Biochemist: What surface does this minibinder cover on its target, the ferric uptake regulation protein from Planctomycetota?

Target: MSHLGPHSDSSSADGARSRAASQEEAAPNPRGRTDLPPVPVAVSPTEKFREFLITRGQRLTPERRITVEEVFADHEHFDVETLAERLAAKSDGRRVSRSSVYRHVAAMEEAGLIRKIARQDDRDLYEHSYGYPHHDHLICRETGELIEFRSPELDAILERVAAEHGFRVEGHRLEVYGLSREARKPRPRRHSKLDRV

Starting binder: SGSQSSEGYYERMEKAFKEVHKLAQEFQRELQRDGLSLDIAERYLSRLKAILDKYGQSKNRNFEPLLKYFEKAVRVAEQ

This is the structural model for those sequences.
Amino acid sequence: MSHLGPHSDSSSADGARSRAASQEEAAPNPRGRTDLPPVPVAVSPTEKFREFLITRGQRLTPERRITVEEVFADHEHFDVETLAERLAAKSDGRRVSRSSVYRHVAAMEEAGLIRKIARQDDRDLYEHSYGYPHHDHLICRETGELIEFRSPELDAILERVAAEHGFRVEGHRLEVYGLSREARKPRPRRHSKLDRV
Amino acid sequence: SGSQSSEGYYERMEKAFKEVHKLAQEFQRELQRDGLSLDIAERYLSRLKAILDKYGQSKNRNFEPLLKYFEKAVRVAEQ
Repeated sequence: MSHLGPHSDSSSADGARSRAASQEEAAPNPRGRTDLPPVPVAVSPTEKFREFLITRGQRLTPERRITVEEVFADHEHFDVETLAERLAAKSDGRRVSRSSVYRHVAAMEEAGLIRKIARQDDRDLYEHSYGYPHHDHLICRETGELIEFRSPELDAILERVAAEHGFRVEGHRLEVYGLSREARKPRPRRHSKLDRV
Repeated sequence: SGSQSSEGYYERMEKAFKEVHKLAQEFQRELQRDGLSLDIAERYLSRLKAILDKYGQSKNRNFEPLLKYFEKAVRVAEQ
């Protein structure tokens, strides 16, 4: 009795007011009813990097700013050695030493602005990850040709496999190595006698 | 078009981000005030594209998440 002693009048009135208040506050605008998430915050790569550096007790120095600007100047992929060579050779007040470029690229990767995708010919190749939708890569192992792709069927397979093991997919990286159509064409023979003993 | 150097390109990209940020704030306030309608969704998608074109950023993939967001808003409003 004491554990189940709700009174019909009091319990009904209290329940109705609480439920009505919650429903009234949660009631959507009938014309503008939406299930949209909040608009994504649109900050530049430089501001994103500044925010990351602050969490580490660091600042966006001029060299760090120059590096992130050069990385995001309309290039989808970049080779760190080529970037470092370019910035070390600048004479317009935008010079960054090679060692500094490598350190800054590592920090940008940790910040989630870029990601490493492939190592061909002992070079680190990176792509933008900030602001870019996820995609996978086909890589020709002979020419280094790189093809970006997205497959809904592959995504579905990964989700099914993850679910079978009690996982929820939060992301993946897939690189498929093979030979392009051009790399599979027969090469013209120049001197067959070079194959003799 | 204006300057084509990497510094000039990046400055235009920064200006685009600042205007797009303001656009997103205006959309959020209008959505909260009036709710979602097709007119609102289409207007803001069009304004976003205009900003990107103004600064030569229409092919800049860094803006794809926001473009896809407003494209979704249009699809939701059509339902």

Structural biologist: Its second and fourth helices cover the target's proline-rich loop from Leu36 to Ser44, helical patches around Thr46 and Phe72, and a loop around Tyr132 with glutamates nearby. All the structures, and every gain, loss or neutral effect, are computational estimates rather than measurements.

Biochemist: The first trial edits the binder with His21→Trp and Arg61→Trp. Is that an improvement over the start?

Structural biologist: No, it's a predicted step backward. Arg61 forms salt bridges with target Glu76 and Glu148, which tryptophan cannot do, while His21 only grazes the target. The variant has no reliable placement, and either edit could be responsible.

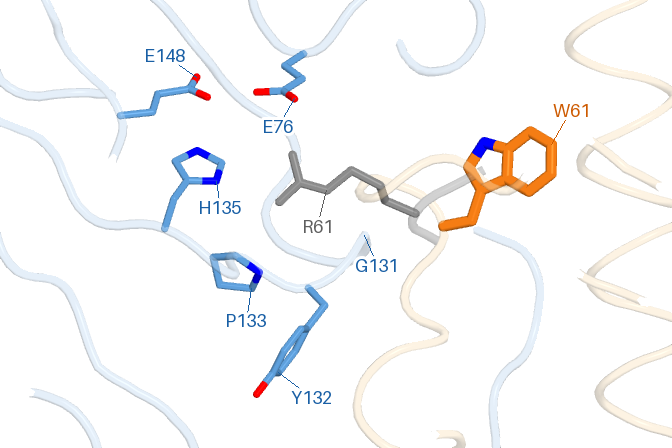
Arg61→Trp near target Glu76, Tyr132 and Glu148, with the old side chain gray, the new one orange and target residues blue. Here and below, any dashes link polar atoms that lie close in one sampled model; the discussion ignores those that don't recur across predictions.

Biochemist: Is Tyr69→Glu predicted to strengthen or weaken binding?

Structural biologist: Predicted to weaken it greatly. Tyr69 lies along target Pro37 through Pro40 and hydrogen-bonds to the Pro37 backbone. The variant's position is uncertain, but a charged carboxylate is probably a poor substitute for a ring on that nonpolar stretch.

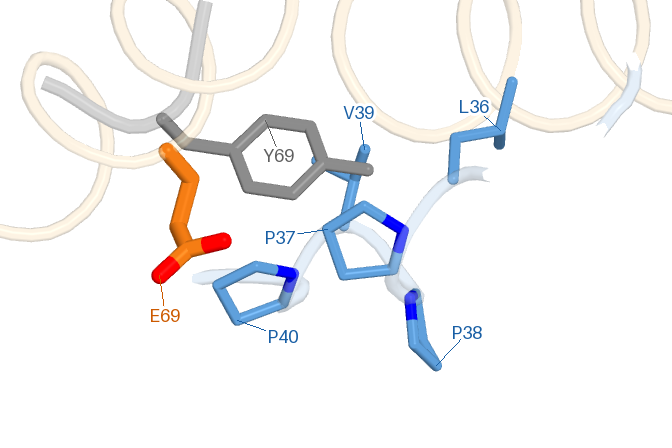
Tyr69→Glu beside target Leu36 through Pro40.

Biochemist: Does Pro65→Tyr make a better or a worse binder?

Structural biologist: A far better one by prediction, and it becomes the running best. Proline rests against target Gly131. Tyrosine also reaches target Pro40 and Pro133, and its backbone hydrogen-bonds to that of Gly131. The larger ring and the backbone NH, which proline lacks, may both help. The binder shifts, and its Asn62 gains hydrogen bonds to target His128 and the Tyr130 backbone.

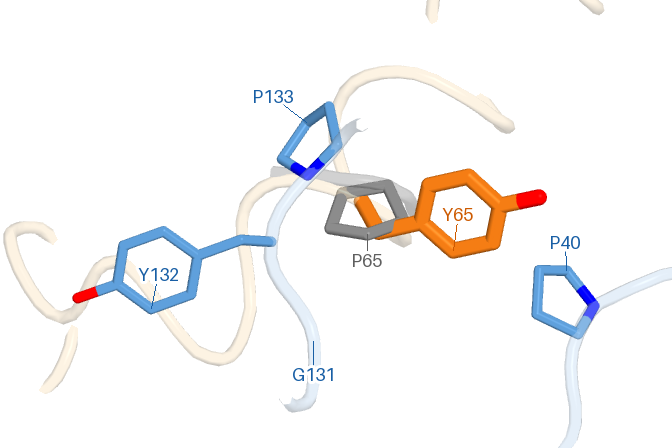
Pro65→Tyr with target Pro40, Gly131 and Pro133.

Biochemist: Can you tell me whether Leu66→Gln improves or worsens binding?

Structural biologist: It's expected to worsen it. Leucine contacts target Pro40 and Ala42, whereas glutamine keeps only Ala42, and the shifted binder loses contacts with target Val39. A polar amide seems less suited to this hydrophobic patch.

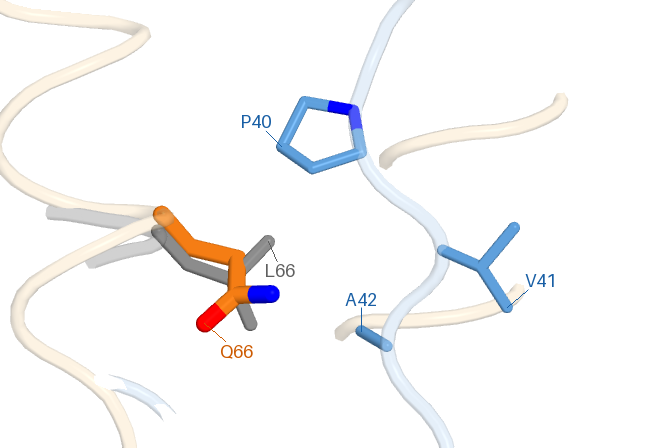
Leu66→Gln with target Pro40, Val41 and Ala42.

Biochemist: Is Asn62→Phe with Lys72→Tyr an improvement over the running best?

Structural biologist: No, it's a large predicted step backward. Phe62 gives up asparagine's hydrogen bonds to target His128 and Tyr130, making a backbone bond to Tyr132 instead. Tyr72 meets target Leu36, but binder Tyr65 loses its backbone bond. The lost polar contacts may matter, though the edits aren't separated.

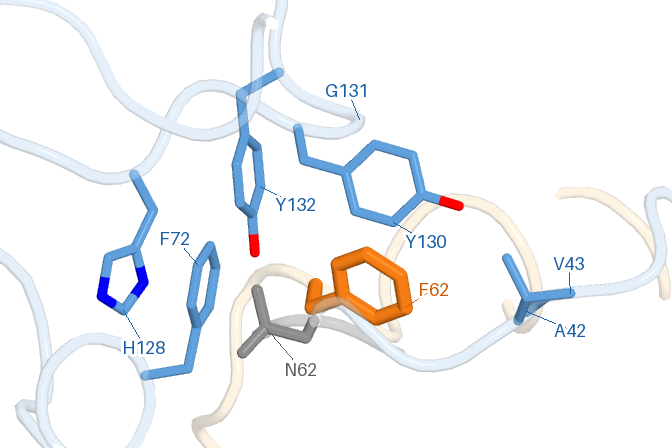
Asn62→Phe with target Phe72, His128, Tyr130 and Tyr132.

Biochemist: Should Tyr10→Leu with Glu78→Thr strengthen or weaken binding?

Structural biologist: The pair is predicted to weaken it. Leucine still contacts target Glu69 and trades Phe72 for Ala73, but loses tyrosine's hydrogen bonds to target Thr46. Binder position 78 has no lasting contact either way, so position 10 is the likelier cause.

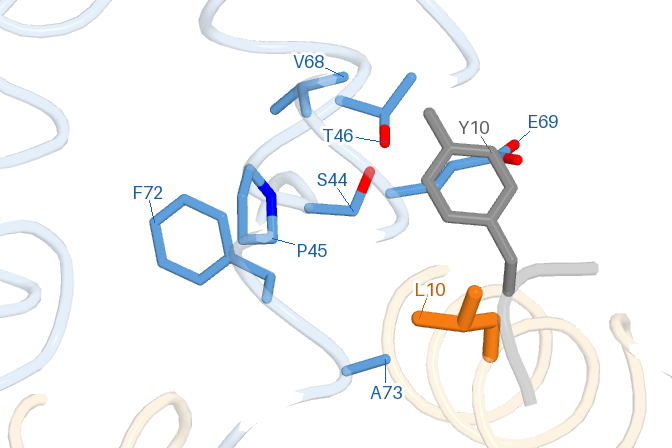
Tyr10→Leu with target Thr46, Glu69, Phe72 and Ala73.

Biochemist: Would Glu14→Leu with Phe70→Trp give a better or a worse binder?

Structural biologist: A worse binder, as modelled. Glu14 hydrogen-bonds to target Thr46, while leucine merely brushes Ser44. Either ring at binder position 70 meets target Val39, so the extra bulk apparently offers little compensation.

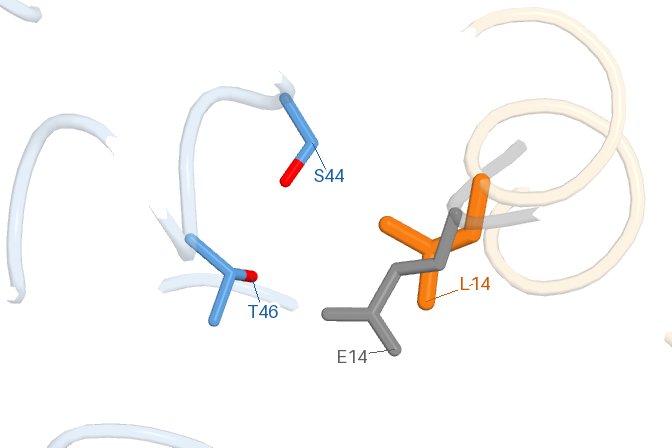
Glu14→Leu beside target Ser44 and Thr46.

Biochemist: Does His21→Val with Asn62→Trp improve or worsen binding?

Structural biologist: Neither; the prediction looks neutral, so the running best stays. Valine exchanges a hydrogen bond to the target's Ala42 backbone for contact with Val43. Tryptophan loses the bond to target His128, keeps the one to Tyr130, and adds packing against Val41, Pro45 and Tyr132. Gains and losses may cancel.

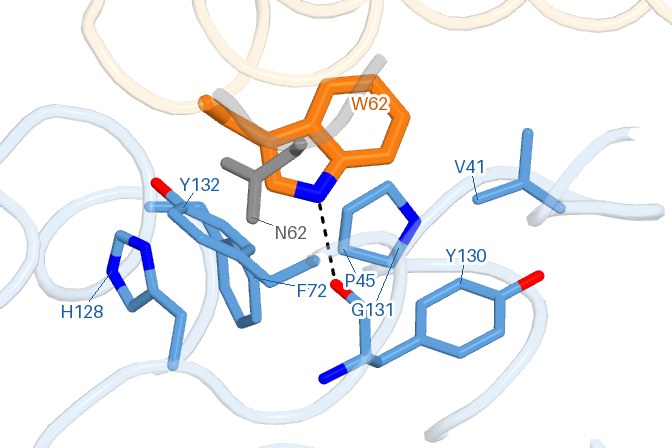
Asn62→Trp with target Val41, Pro45, Phe72 and Tyr132.

Biochemist: Is Glu64→Trp with Glu78→Lys an improvement?

Structural biologist: Yes, a predicted improvement, and both edits carry forward. Glu64 touches target Pro133, whereas tryptophan covers Tyr132 too and makes a backbone bond to Gly131. As the binder shifts, its Arg61 gains a salt bridge to target Glu127. Position 78 still makes no steady contact, so the broad indole ring is the plausible contributor, though it isn't isolated.

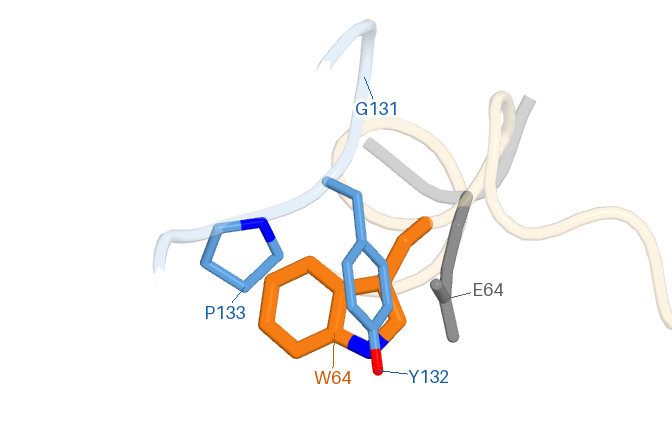
Glu64→Trp with target Gly131, Tyr132 and Pro133.

Biochemist: Is Lys68→Glu expected to strengthen or weaken binding?

Structural biologist: Neither; predicted binding stays about the same, and the edit isn't kept. Lysine has no stable contact here and glutamate only skims target Pro133, which may be why reversing the charge matters little.

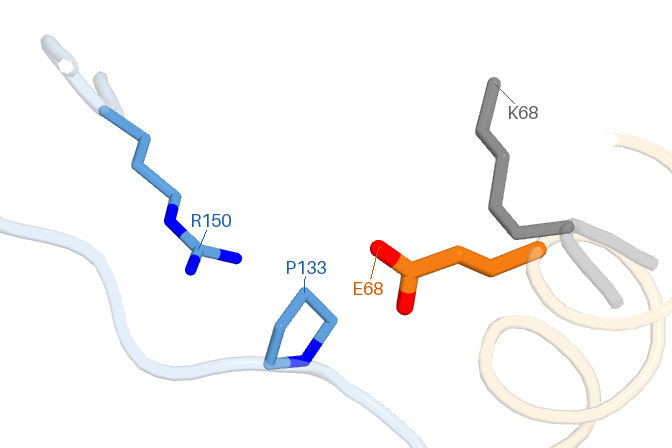
Lys68→Glu with target Pro133 and Arg150.

Biochemist: Do His21→Glu and Trp64→Arg make this a better or a worse binder?

Structural biologist: A far worse one in the prediction. Arginine loses tryptophan's hold on target Gly131 through Pro133, and binder Arg61 loses its links to target Glu127 and His128. Position 21 makes only glancing contact before and after, which points toward position 64 without proving it.

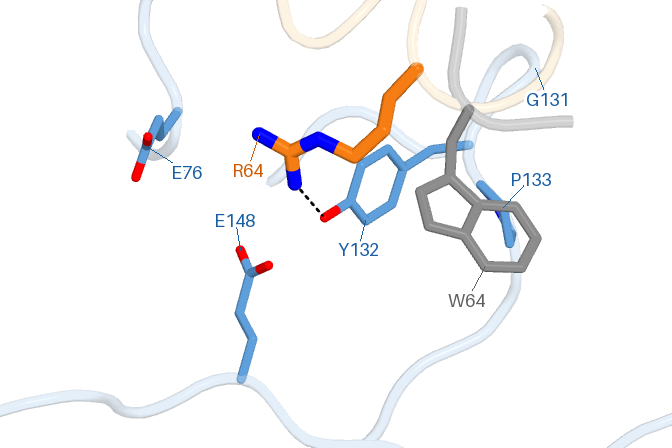
Trp64→Arg with target Glu76, Tyr132 and Pro133.

Biochemist: Can you tell me whether Phe27→Ile with Tyr55→Glu improves or worsens binding?

Structural biologist: It improves predicted binding, giving a new running best. Isoleucine keeps phenylalanine's contact with target Val39 but drops Leu36, and neither residue at binder position 55 steadily touches the target. Elsewhere, binder Val20 and His21 engage target Ala42 while other contacts lapse. The contacts don't clearly explain this gain.

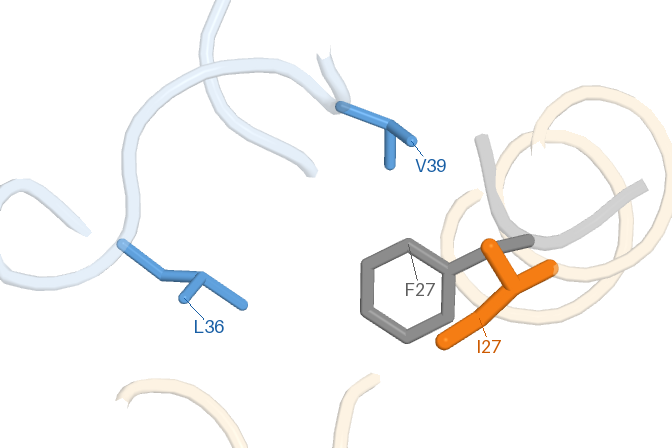
Phe27→Ile beside target Leu36 and Val39.

Biochemist: Is Asp34→Asn with Asn62→Tyr an improvement over that?

Structural biologist: No, it's a big computed step backward. Asn62 sits against target Pro45 and Phe72 and bonds to the Tyr130 backbone, while binder Asp34 has no regular partner. No dependable complex emerges to show why, and bulk alone is a doubtful explanation, given the neutral trial containing Trp62.

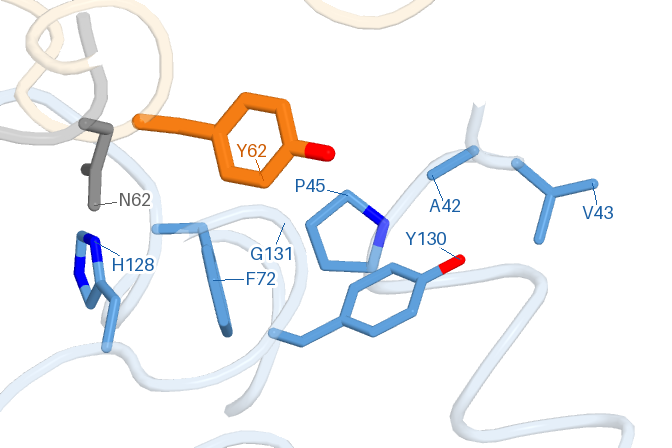
Asn62→Tyr with target Pro45, Phe72 and Tyr130.

Biochemist: Would Trp64→Gln with Tyr65→Pro strengthen or weaken binding?

Structural biologist: It's predicted to weaken it sharply. Glutamine loses the packing on target Tyr132 and Pro133. Tyr65 spans both target loops, bonding to the backbones of Val41, Val43 and Gly131, whereas proline hardly reaches Pro40. Removing both rings probably dismantles this part of the interface.

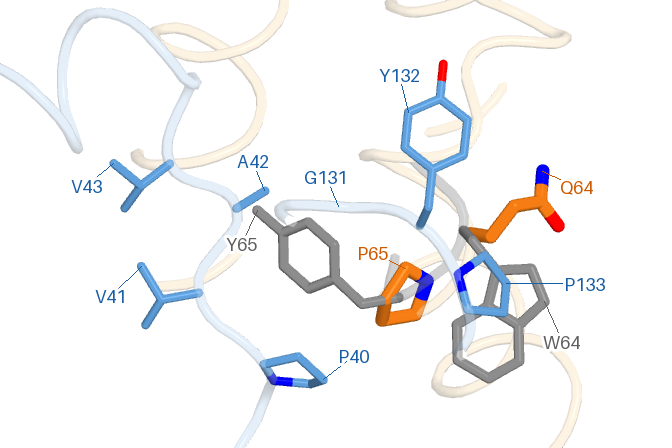
Trp64→Gln and Tyr65→Pro with target Pro40 through Val43 and Gly131 through Pro133.

Biochemist: Does His21→Tyr with Arg33→Met yield a better or a worse binder?

Structural biologist: A much worse one, as computed. His21's bond to the target's Ala42 backbone disappears, as does Arg33's backbone bond to target Arg31. The binder sits differently altogether, with Tyr21 against target Arg150, Pro152 and Asp155, so these new contacts probably reflect a displaced binder.

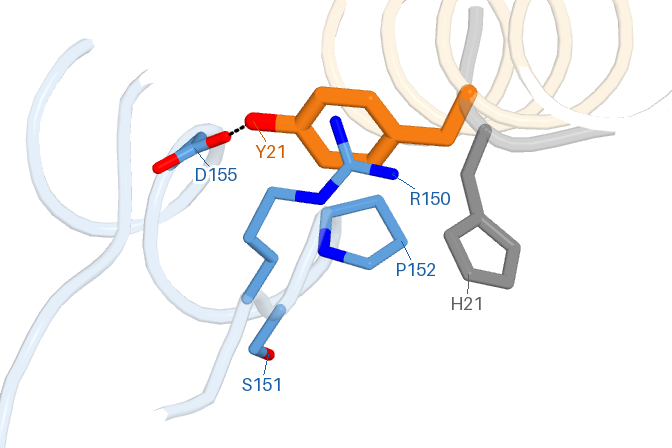
His21→Tyr near target Arg150, Pro152 and Asp155, with the old binder laid onto the new pose.

Biochemist: Does Tyr69→Asp improve or worsen binding?

Structural biologist: It worsens predicted binding severely. Tyrosine covers target Leu36 through Pro40, and with aspartate the binder cannot be placed with confidence. As with glutamate, an acid seems unable to replace the ring against these prolines.

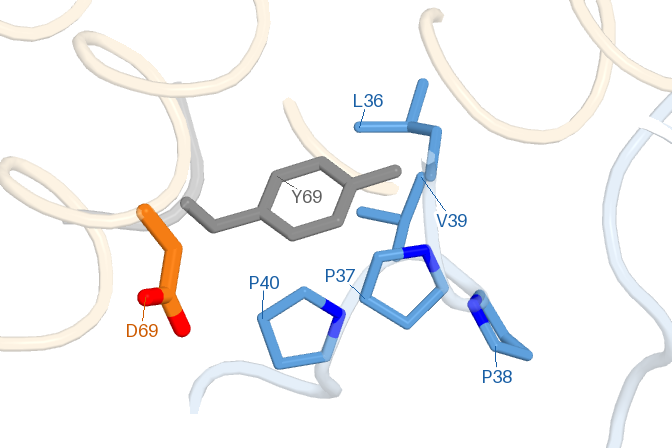
Tyr69→Asp beside target Leu36 through Pro40, with the variant laid onto the earlier design's pose.

Biochemist: Is His21→Asp with Trp64→Gln an improvement?

Structural biologist: No, it's a major predicted setback. The edits remove the histidine that bonds to target Ala42 and the ring covering target Tyr132 and Pro133. The resulting arrangement is uncertain, and both losses may contribute.

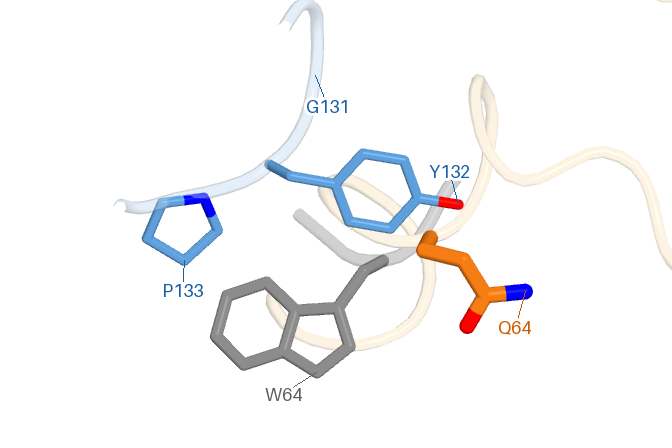
Trp64→Gln with target Gly131, Tyr132 and Pro133.

Biochemist: Is Arg61→Tyr with Lys72→His predicted to strengthen or weaken binding?

Structural biologist: Predicted to weaken it greatly. Arg61 pairs with target Glu76, Glu127 and Glu148, and Lys72 leans on target Pro37. There is no trustworthy structure for the variant, but losing the positive charge at that acidic cluster is a likely cost.

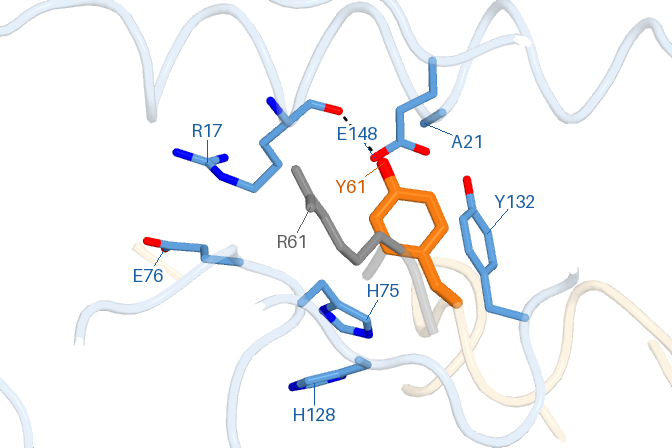
Arg61→Tyr with target Glu76, His128, Tyr132 and Glu148.

Biochemist: Which design is best overall?

Structural biologist: The one carrying Phe27→Ile, Tyr55→Glu, Glu64→Trp, Pro65→Tyr and Glu78→Lys. It is predicted to bind far better than the start, with a confidently modelled interface.

Final binder: SGSQSSEGYYERMEKAFKEVHKLAQEIQRELQRDGLSLDIAERYLSRLKAILDKEGQSKNRNFWYLLKYFEKAVRVAKQ

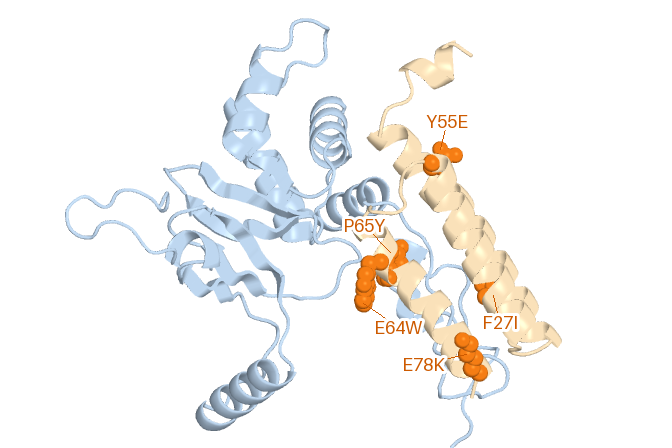
The whole final complex, with the target pale blue, the binder pale orange and side chains that differ from the start as orange spheres.

Biochemist: So what does this target want from a binder?

Structural biologist: The predictions favor aromatic and nonpolar side chains laid against its loops, with hydrogen bonds to the exposed backbone. Single edits give the clearest evidence, all on the binder's fourth helix: Tyr65 bridging the loops, Tyr69 along the proline-rich stretch, and Leu66 on the hydrophobic patch beside it.

Paired edits suggest a large ring at binder position 64, arginine at 61 facing the glutamates, and hydrogen-bonding Tyr10 and Glu14 near target Thr46. Nothing tried improves on binder His21 and Asn62, although valine and tryptophan together match them.

The predictions disfavor acids at binder position 69, proline at 65 and glutamine at 66. Less certainly, they also argue against giving up the charge at 61 or the ring at 64, and against phenylalanine or tyrosine at 62.